Student: The target, a DUF4388 domain-containing protein from Synechococcales, offers its very first residue, a methionine, as part of the binding site. Here are the sequences.

Target: MQGTLNEIDLRSILRLIELGQRTGQLFVEVYPHQSCGRVLLDKVGYWFFFFVDGKLVYAADQDCGNLRRLQDYLRHHDIAIPLGEIELESLALNHIPEYACLWQLLSKNILTPAQAHRIVLGMVQEVLFDVLSLRQGNFVFALGSALEPPLTSFAITPY

Starting binder: GNLSAEEESEKYLIRDMKLLAEMYEALFENEEDEEGDDEEMKELKRKFRKALKKENPKSYKEAKKLMKKLLYKKFSNPEVAKEWIKDFLPQ

Predicted structure:
Amino acid sequence: MQGTLNEIDLRSILRLIELGQRTGQLFVEVYPHQSCGRVLLDKVGYWFFFFVDGKLVYAADQDCGNLRRLQDYLRHHDIAIPLGEIELESLALNHIPEYACLWQLLSKNILTPAQAHRIVLGMVQEVLFDVLSLRQGNFVFALGSALEPPLTSFAITPY
Amino acid sequence: GNLSAEEESEKYLIRDMKLLAEMYEALFENEEDEEGDDEEMKELKRKFRKALKKENPKSYKEAKKLMKKLLYKKFSNPEVAKEWIKDFLPQ
């Protein structure tokens, strides 16, 4: 499914996904001179939203290939990453390195489920804050999940 | 869940009617779109709104049928309409 944010706003798209209980991925992109809201664009901006059974479970922007956002959230929650426990090579091969890192931290018991939930909630809320004000842009929704459990069990209420 | 088969069927009917209502509001209640509507589009919209007033299986089937027609009329490329039907209309 695809369209423009002129035709249907993001809040309505999120409600349709929730009511339809869809599992899939929503991609949103904005070109530089289409910019509106809180997003300042010198280049194409894009964002990703991941859903399981209509519930928003993860969100990221185009910078999810680096771990800076994750490191900031870990520091904010006073969580230290032990050296040598992260398989950096597997992160580099992943389409969503940040999510893969969260998965490793959880699977190695460095994060508790409660800590991972708080981090993912903050990440989703930050992305939504930036994107919900957009009045122009393109979107694509694709059925199917690219995310692995257990993080898909953390439900976020869409706006 | 732990609902009877009848209660579970009613729950899904109500959810699916709400989904049709939200889809209509999101795609078809734009004043700019309504200004450009031909007579067929106006009639489809009127029938759809009438079908949504009752929450029963007959009215749901009618509303879903009308939503498919609305989607094919909205999108000049029928493959776009098919994607919306596949991705969002309840089976």

Tutor: That methionine, M1, meets the binder's fourth helix, while the first helix lies against target I8, R15 and L16. All structures and outcomes here are computed, not measured. Each step is compared with the reference, the best design so far.

Student: Does E22→D/M23→L/F88→Y improve or spoil predicted binding? In the binder's first helix, E22 forms a salt bridge with target R15 and M23 touches L16. In the fourth, F88 contacts target M1, L16, I17 and F141.

Tutor: It is predicted to spoil it. No reliable pose emerges, and no single edit can be blamed.

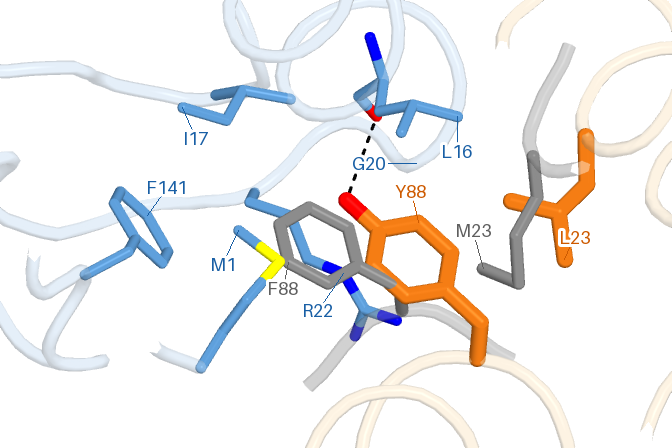
F88→Y and M23→L near target M1, L16 and I17, with old side chains gray, new ones orange and target residues blue. Dashes in these pictures mark polar contacts in a single prediction; only those that persist from model to model count as bonds in the text.

Student: How does Q91→N alter recognition? This last binder residue has no lasting target contact.

Tutor: Predicted recognition improves, making this the reference. N91 stays clear too, and binder F88 loses its F141 contact and backbone hydrogen bond to target R22, so contacts don't explain the gain.

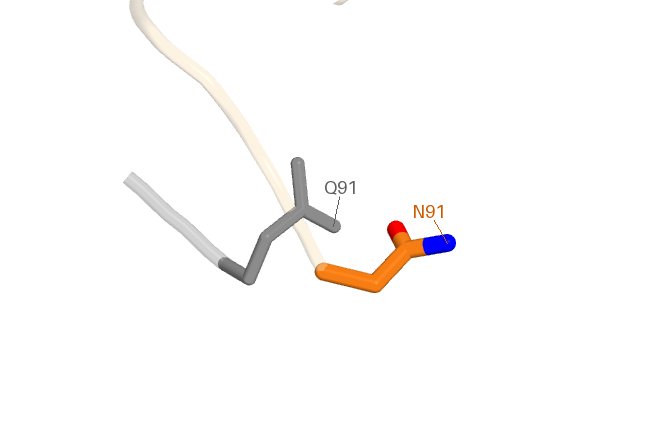
Q91→N, with no target residue close enough to draw.

Student: Is F88→E predicted to bind less well? The ring sits against target M1, L16, I17 and R22.

Tutor: Yes, much weaker binding is predicted, with no dependable pose. This largely oily patch probably cannot accommodate a charge in place of the ring.

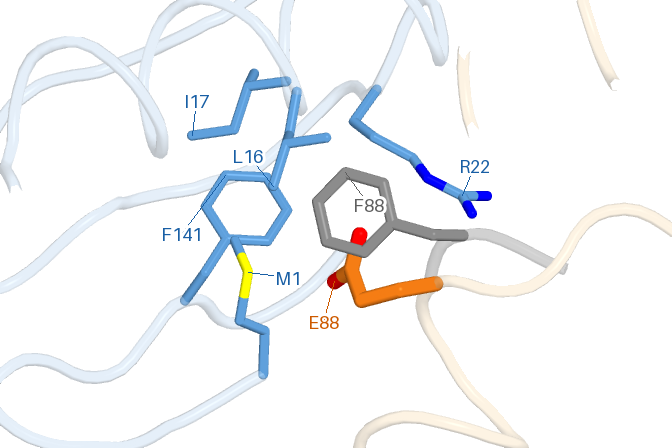
F88→E beside target M1, L16, I17 and R22.

Student: Does M23→Y/A26→V/E83→S help or hurt? M23 touches target L16, nearby A26 touches I8, and E83, in the fourth helix, hydrogen-bonds to Q2.

Tutor: It helps in the prediction and becomes the reference. Y23 spans target L16, L19 and G20, V26 meets S12, R15 and L16, and S83 only grazes M1 and Q2. Fuller coverage of the target's helix may be responsible, though the edits arrive together.

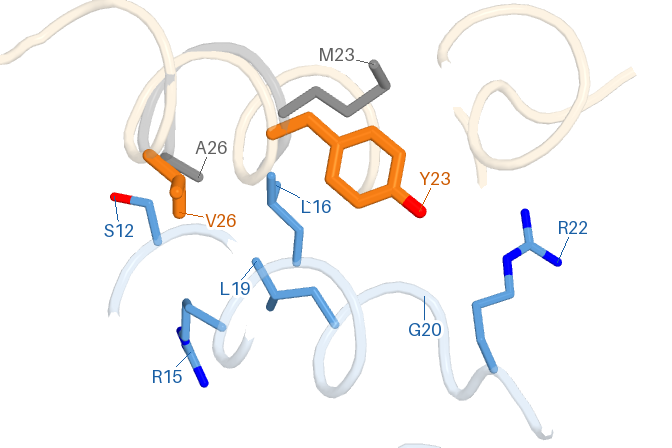
A26→V and M23→Y near target S12, R15, L16 and L19, with the old binder laid onto the new pose.

Student: What does L27→V do to recognition? This first-helix leucine rests on target L16.

Tutor: Modelled recognition worsens. Valine still reaches L16, but may fit less snugly, being shorter, and it suits helices less.

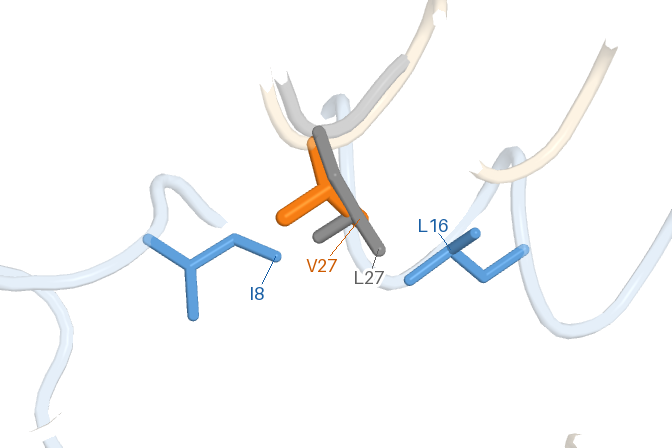
L27→V near target I8 and L16.

Student: Is weaker binding expected from V26→A? The valine lies against target S12, R15 and L16.

Tutor: Yes, far weaker is expected, and the pose becomes uncertain. The starting binder manages with alanine, but this arrangement apparently depends on valine's bulk.

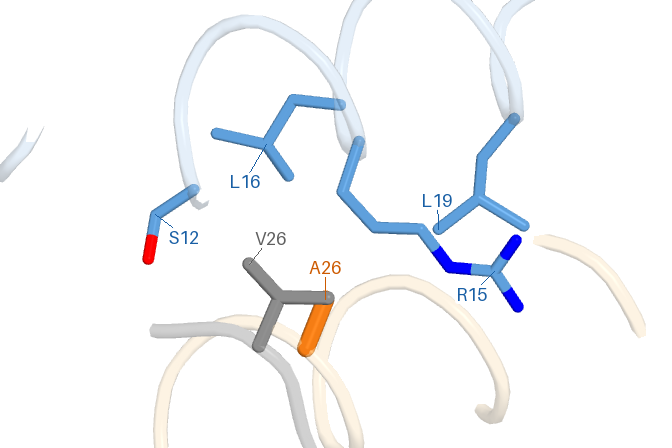
V26→A beside target S12, R15 and L16.

Student: Does V26→N/F88→Y/L89→F improve things? V26 and F88 flank target L16, while L89, in the binder's tail, has no steady contact.

Tutor: It spoils predicted binding badly. N26 makes a backbone hydrogen bond to target S12, Y88 hydrogen-bonds to the backbone of L16 and I17, and F89 stays clear. Those bonds may not repay putting polar groups on an oily surface.

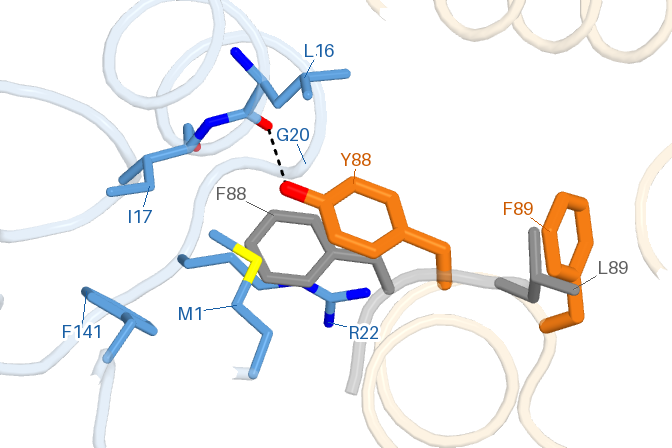
F88→Y and L89→F, with target M1, L16, I17 and R22.

Student: How is recognition affected by Y23→Q/S83→F/F88→W? Y23 covers target L16, L19 and G20, S83 brushes M1 and Q2, and F88 occupies its oily patch.

Tutor: Computed recognition worsens sharply, leaving no trustworthy pose. Losing one ring or crowding in larger ones could each contribute.

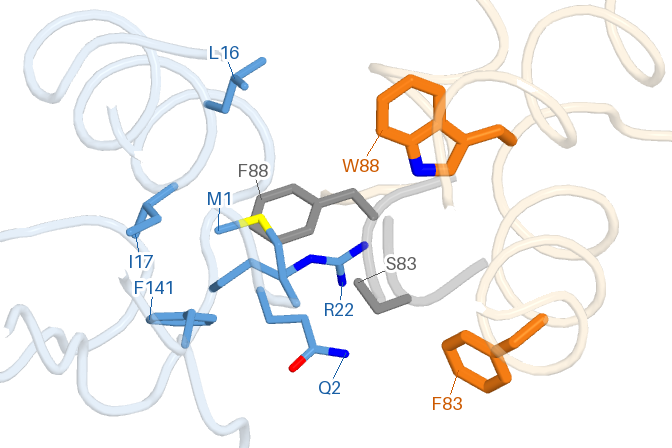
F88→W and S83→F near target M1, Q2 and L16, with the variant laid onto the earlier pose.

Student: Would N77→D weaken predicted binding? N77 is in the loop before the fourth helix, without a stable target contact.

Tutor: No, better binding is expected, and this becomes the reference. D77 has no stable contact either, so the interface offers no explanation.

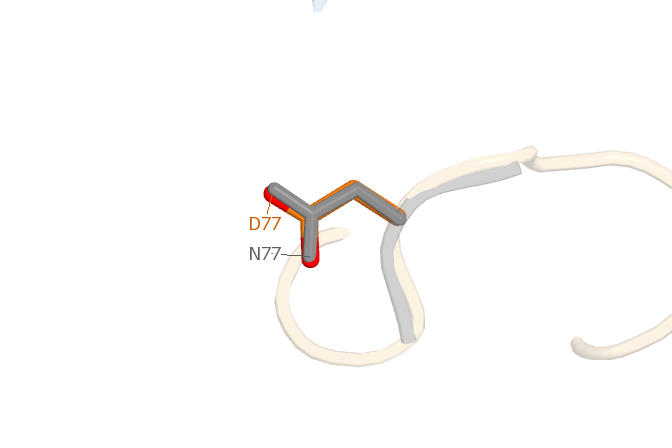
N77→D, with no target residue near enough to show.

Student: Is K74→Y helpful or harmful? K74, in the third helix, hydrogen-bonds to the backbone of target E7.

Tutor: Harmful, by prediction. Tyrosine keeps that bond, so the cost may lie in removing positive charge near the acidic E7.

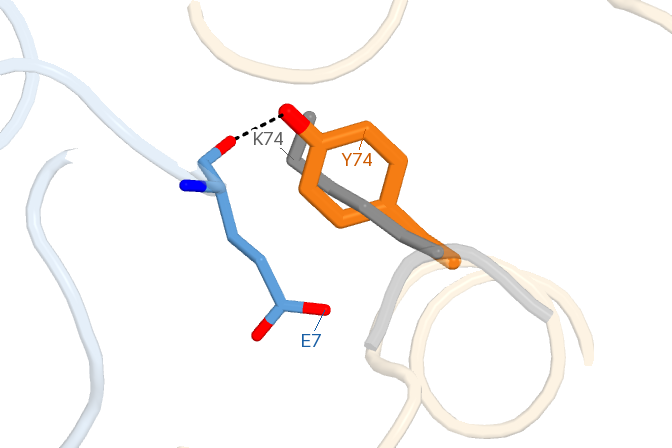
K74→Y beside target E7.

Student: Does G36→N change recognition? This loop glycine has no regular contact with the target.

Tutor: Predicted recognition is about the same, so the reference stands. Asparagine also stays off the interface.

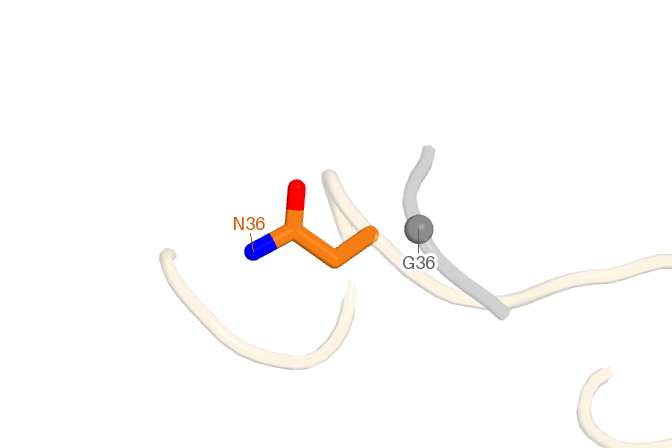
G36→N, with no target residue within drawing range.

Student: Is S76→K/V80→L/W84→L expected to bind less well? Loop residue S76 hydrogen-bonds to target E7. In the fourth helix, V80 touches Q2 and G3, and W84 touches M1, I8 and L16.

Tutor: No, stronger binding is predicted, and all three edits enter the reference. L80 now meets M1 and I8, while L84 keeps only M1. Binder K76 and D77 make backbone hydrogen bonds to E7, despite D77's like charge, and K74's bond goes. The leucines may share this oily surface better, but neither is tested alone.

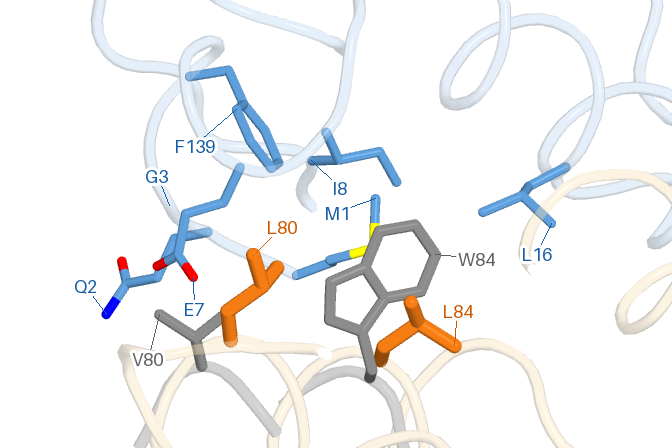
V80→L and W84→L near target M1, Q2, G3, I8 and L16.

Student: Does L80→K improve or spoil modelled binding? The leucine rests on target M1 and I8.

Tutor: It is predicted to spoil it severely. Lysine forms a salt bridge with E7 but abandons M1 and I8, and the backbone bonds from binder K76 and D77 disappear. The charge pair seems a poor trade for those contacts.

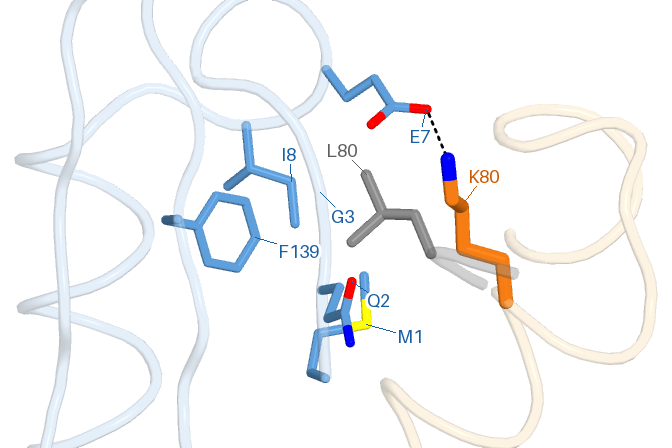
L80→K near target M1, E7 and I8.

Student: How does K76→H alter recognition? K76 makes a backbone hydrogen bond to target E7.

Tutor: Modelled recognition is essentially unchanged, and lysine stays. Histidine keeps the bond, suggesting the main chain matters most here.

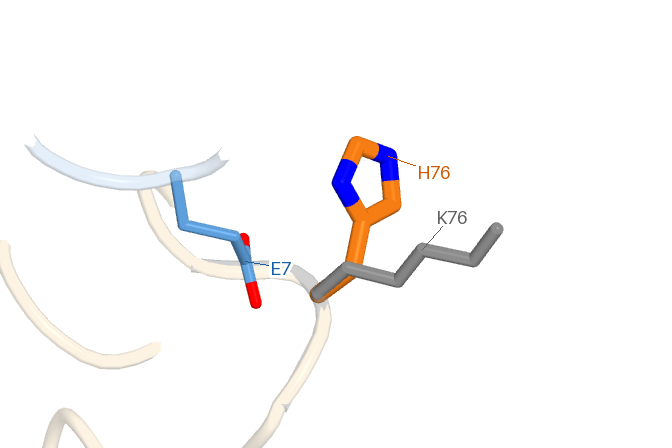
K76→H beside target E7.

Student: Is weaker binding predicted for D77→N/S83→E/N91→Q? D77 bonds to target E7, S83 touches M1 and bonds to Q2's backbone, and N91 is free.

Tutor: Yes, weaker binding is predicted. E83 keeps serine's contacts and Q91 stays free, but N77 merely skims Q2 and E7, and binder K76 loses its bond. A loosened loop may contribute, though these reversions aren't separated.

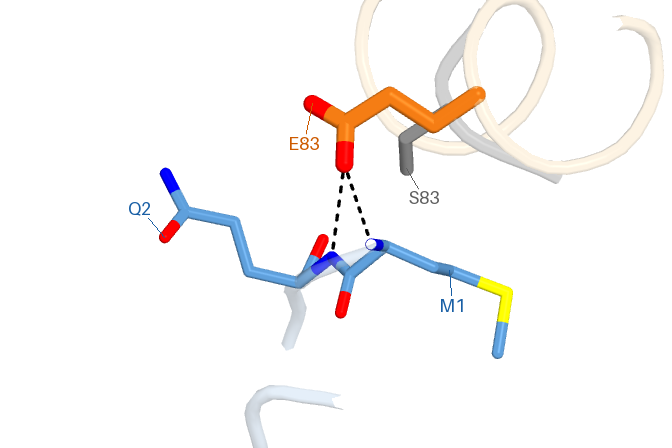
S83→E near target M1 and Q2.

Student: Does L19→M/E22→L/L84→Y help or hurt? Binder L19 and E22 both touch the target's L19, and L84 touches its M1.

Tutor: It hurts predicted binding greatly, and no convincing pose remains. Tyrosine might crowd binder L80, but either first-helix edit could also be responsible.

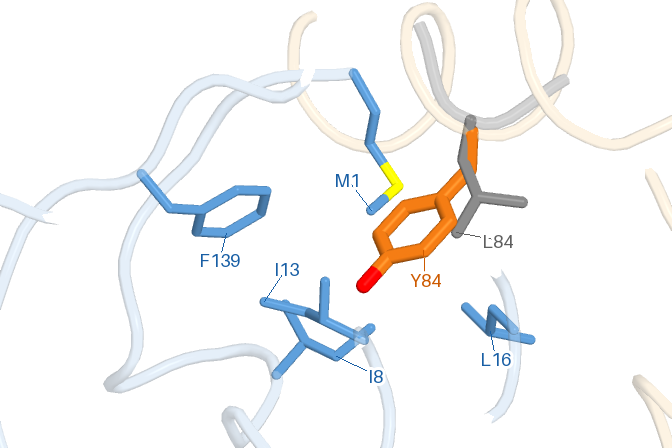
L84→Y near target M1, I8 and L16, with the variant laid onto the earlier pose.

Student: What happens to recognition with Y23→M? The ring lies across target L16, L19 and G20.

Tutor: Computed recognition worsens. Methionine reaches only L16, and binder S83 and D87 lose their bond to Q2 and contact with L143, respectively. The broad ring probably covers the surface beside the tiny G20 better.

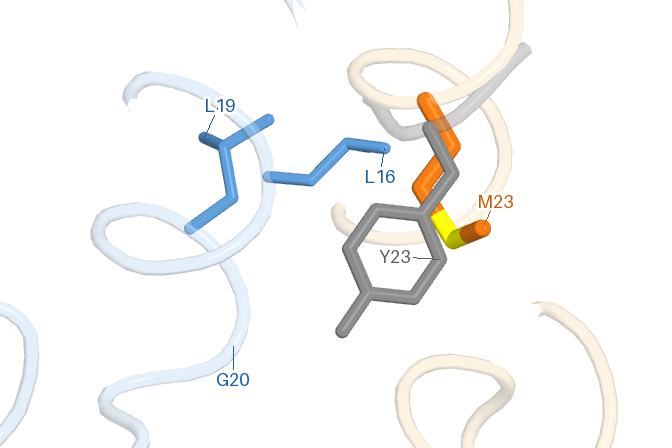
Y23→M beside target L16, L19 and G20.

Student: Which design is best overall?

Tutor: The one carrying M23→Y/A26→V/S76→K/N77→D/V80→L/E83→S/W84→L/Q91→N. It is predicted to bind far better than the start, with a confidently modelled interface.

Final binder: GNLSAEEESEKYLIRDMKLLAEYYEVLFENEEDEEGDDEEMKELKRKFRKALKKENPKSYKEAKKLMKKLLYKKFKDPELAKSLIKDFLPN

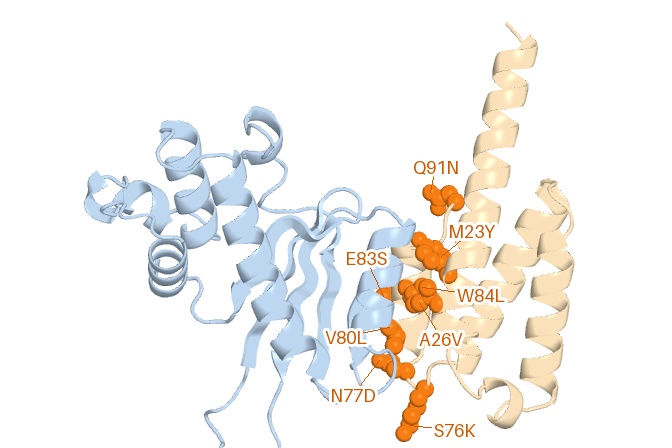
The whole final complex, target pale blue and binder pale orange, with side chains that differ from the start as orange spheres.

Student: So what does this target want?

Tutor: The predictions favor hydrophobic coverage of two neighboring areas. Around target L16, that means an aromatic ring at binder position 23, valine at 26 and leucine at 27. Around target M1, it means leucine at 80, probably leucine at 84, and phenylalanine at 88, which reaches both areas.

Hydrogen bonds line the edges, from binder 76 and 77 to target E7, 83 to Q2, and 87 to M1 and R22. Position 76 accepts lysine or histidine, while lysine at 74, aspartate at 77 and asparagine at 91 are favored for less certain reasons.

The predictions argue against smaller side chains at 23, 26 or 27, and against charges at 80 or 88, even when a salt bridge results. Tyrosine and tryptophan at 88 are doubtful, since they appear only in losing combinations.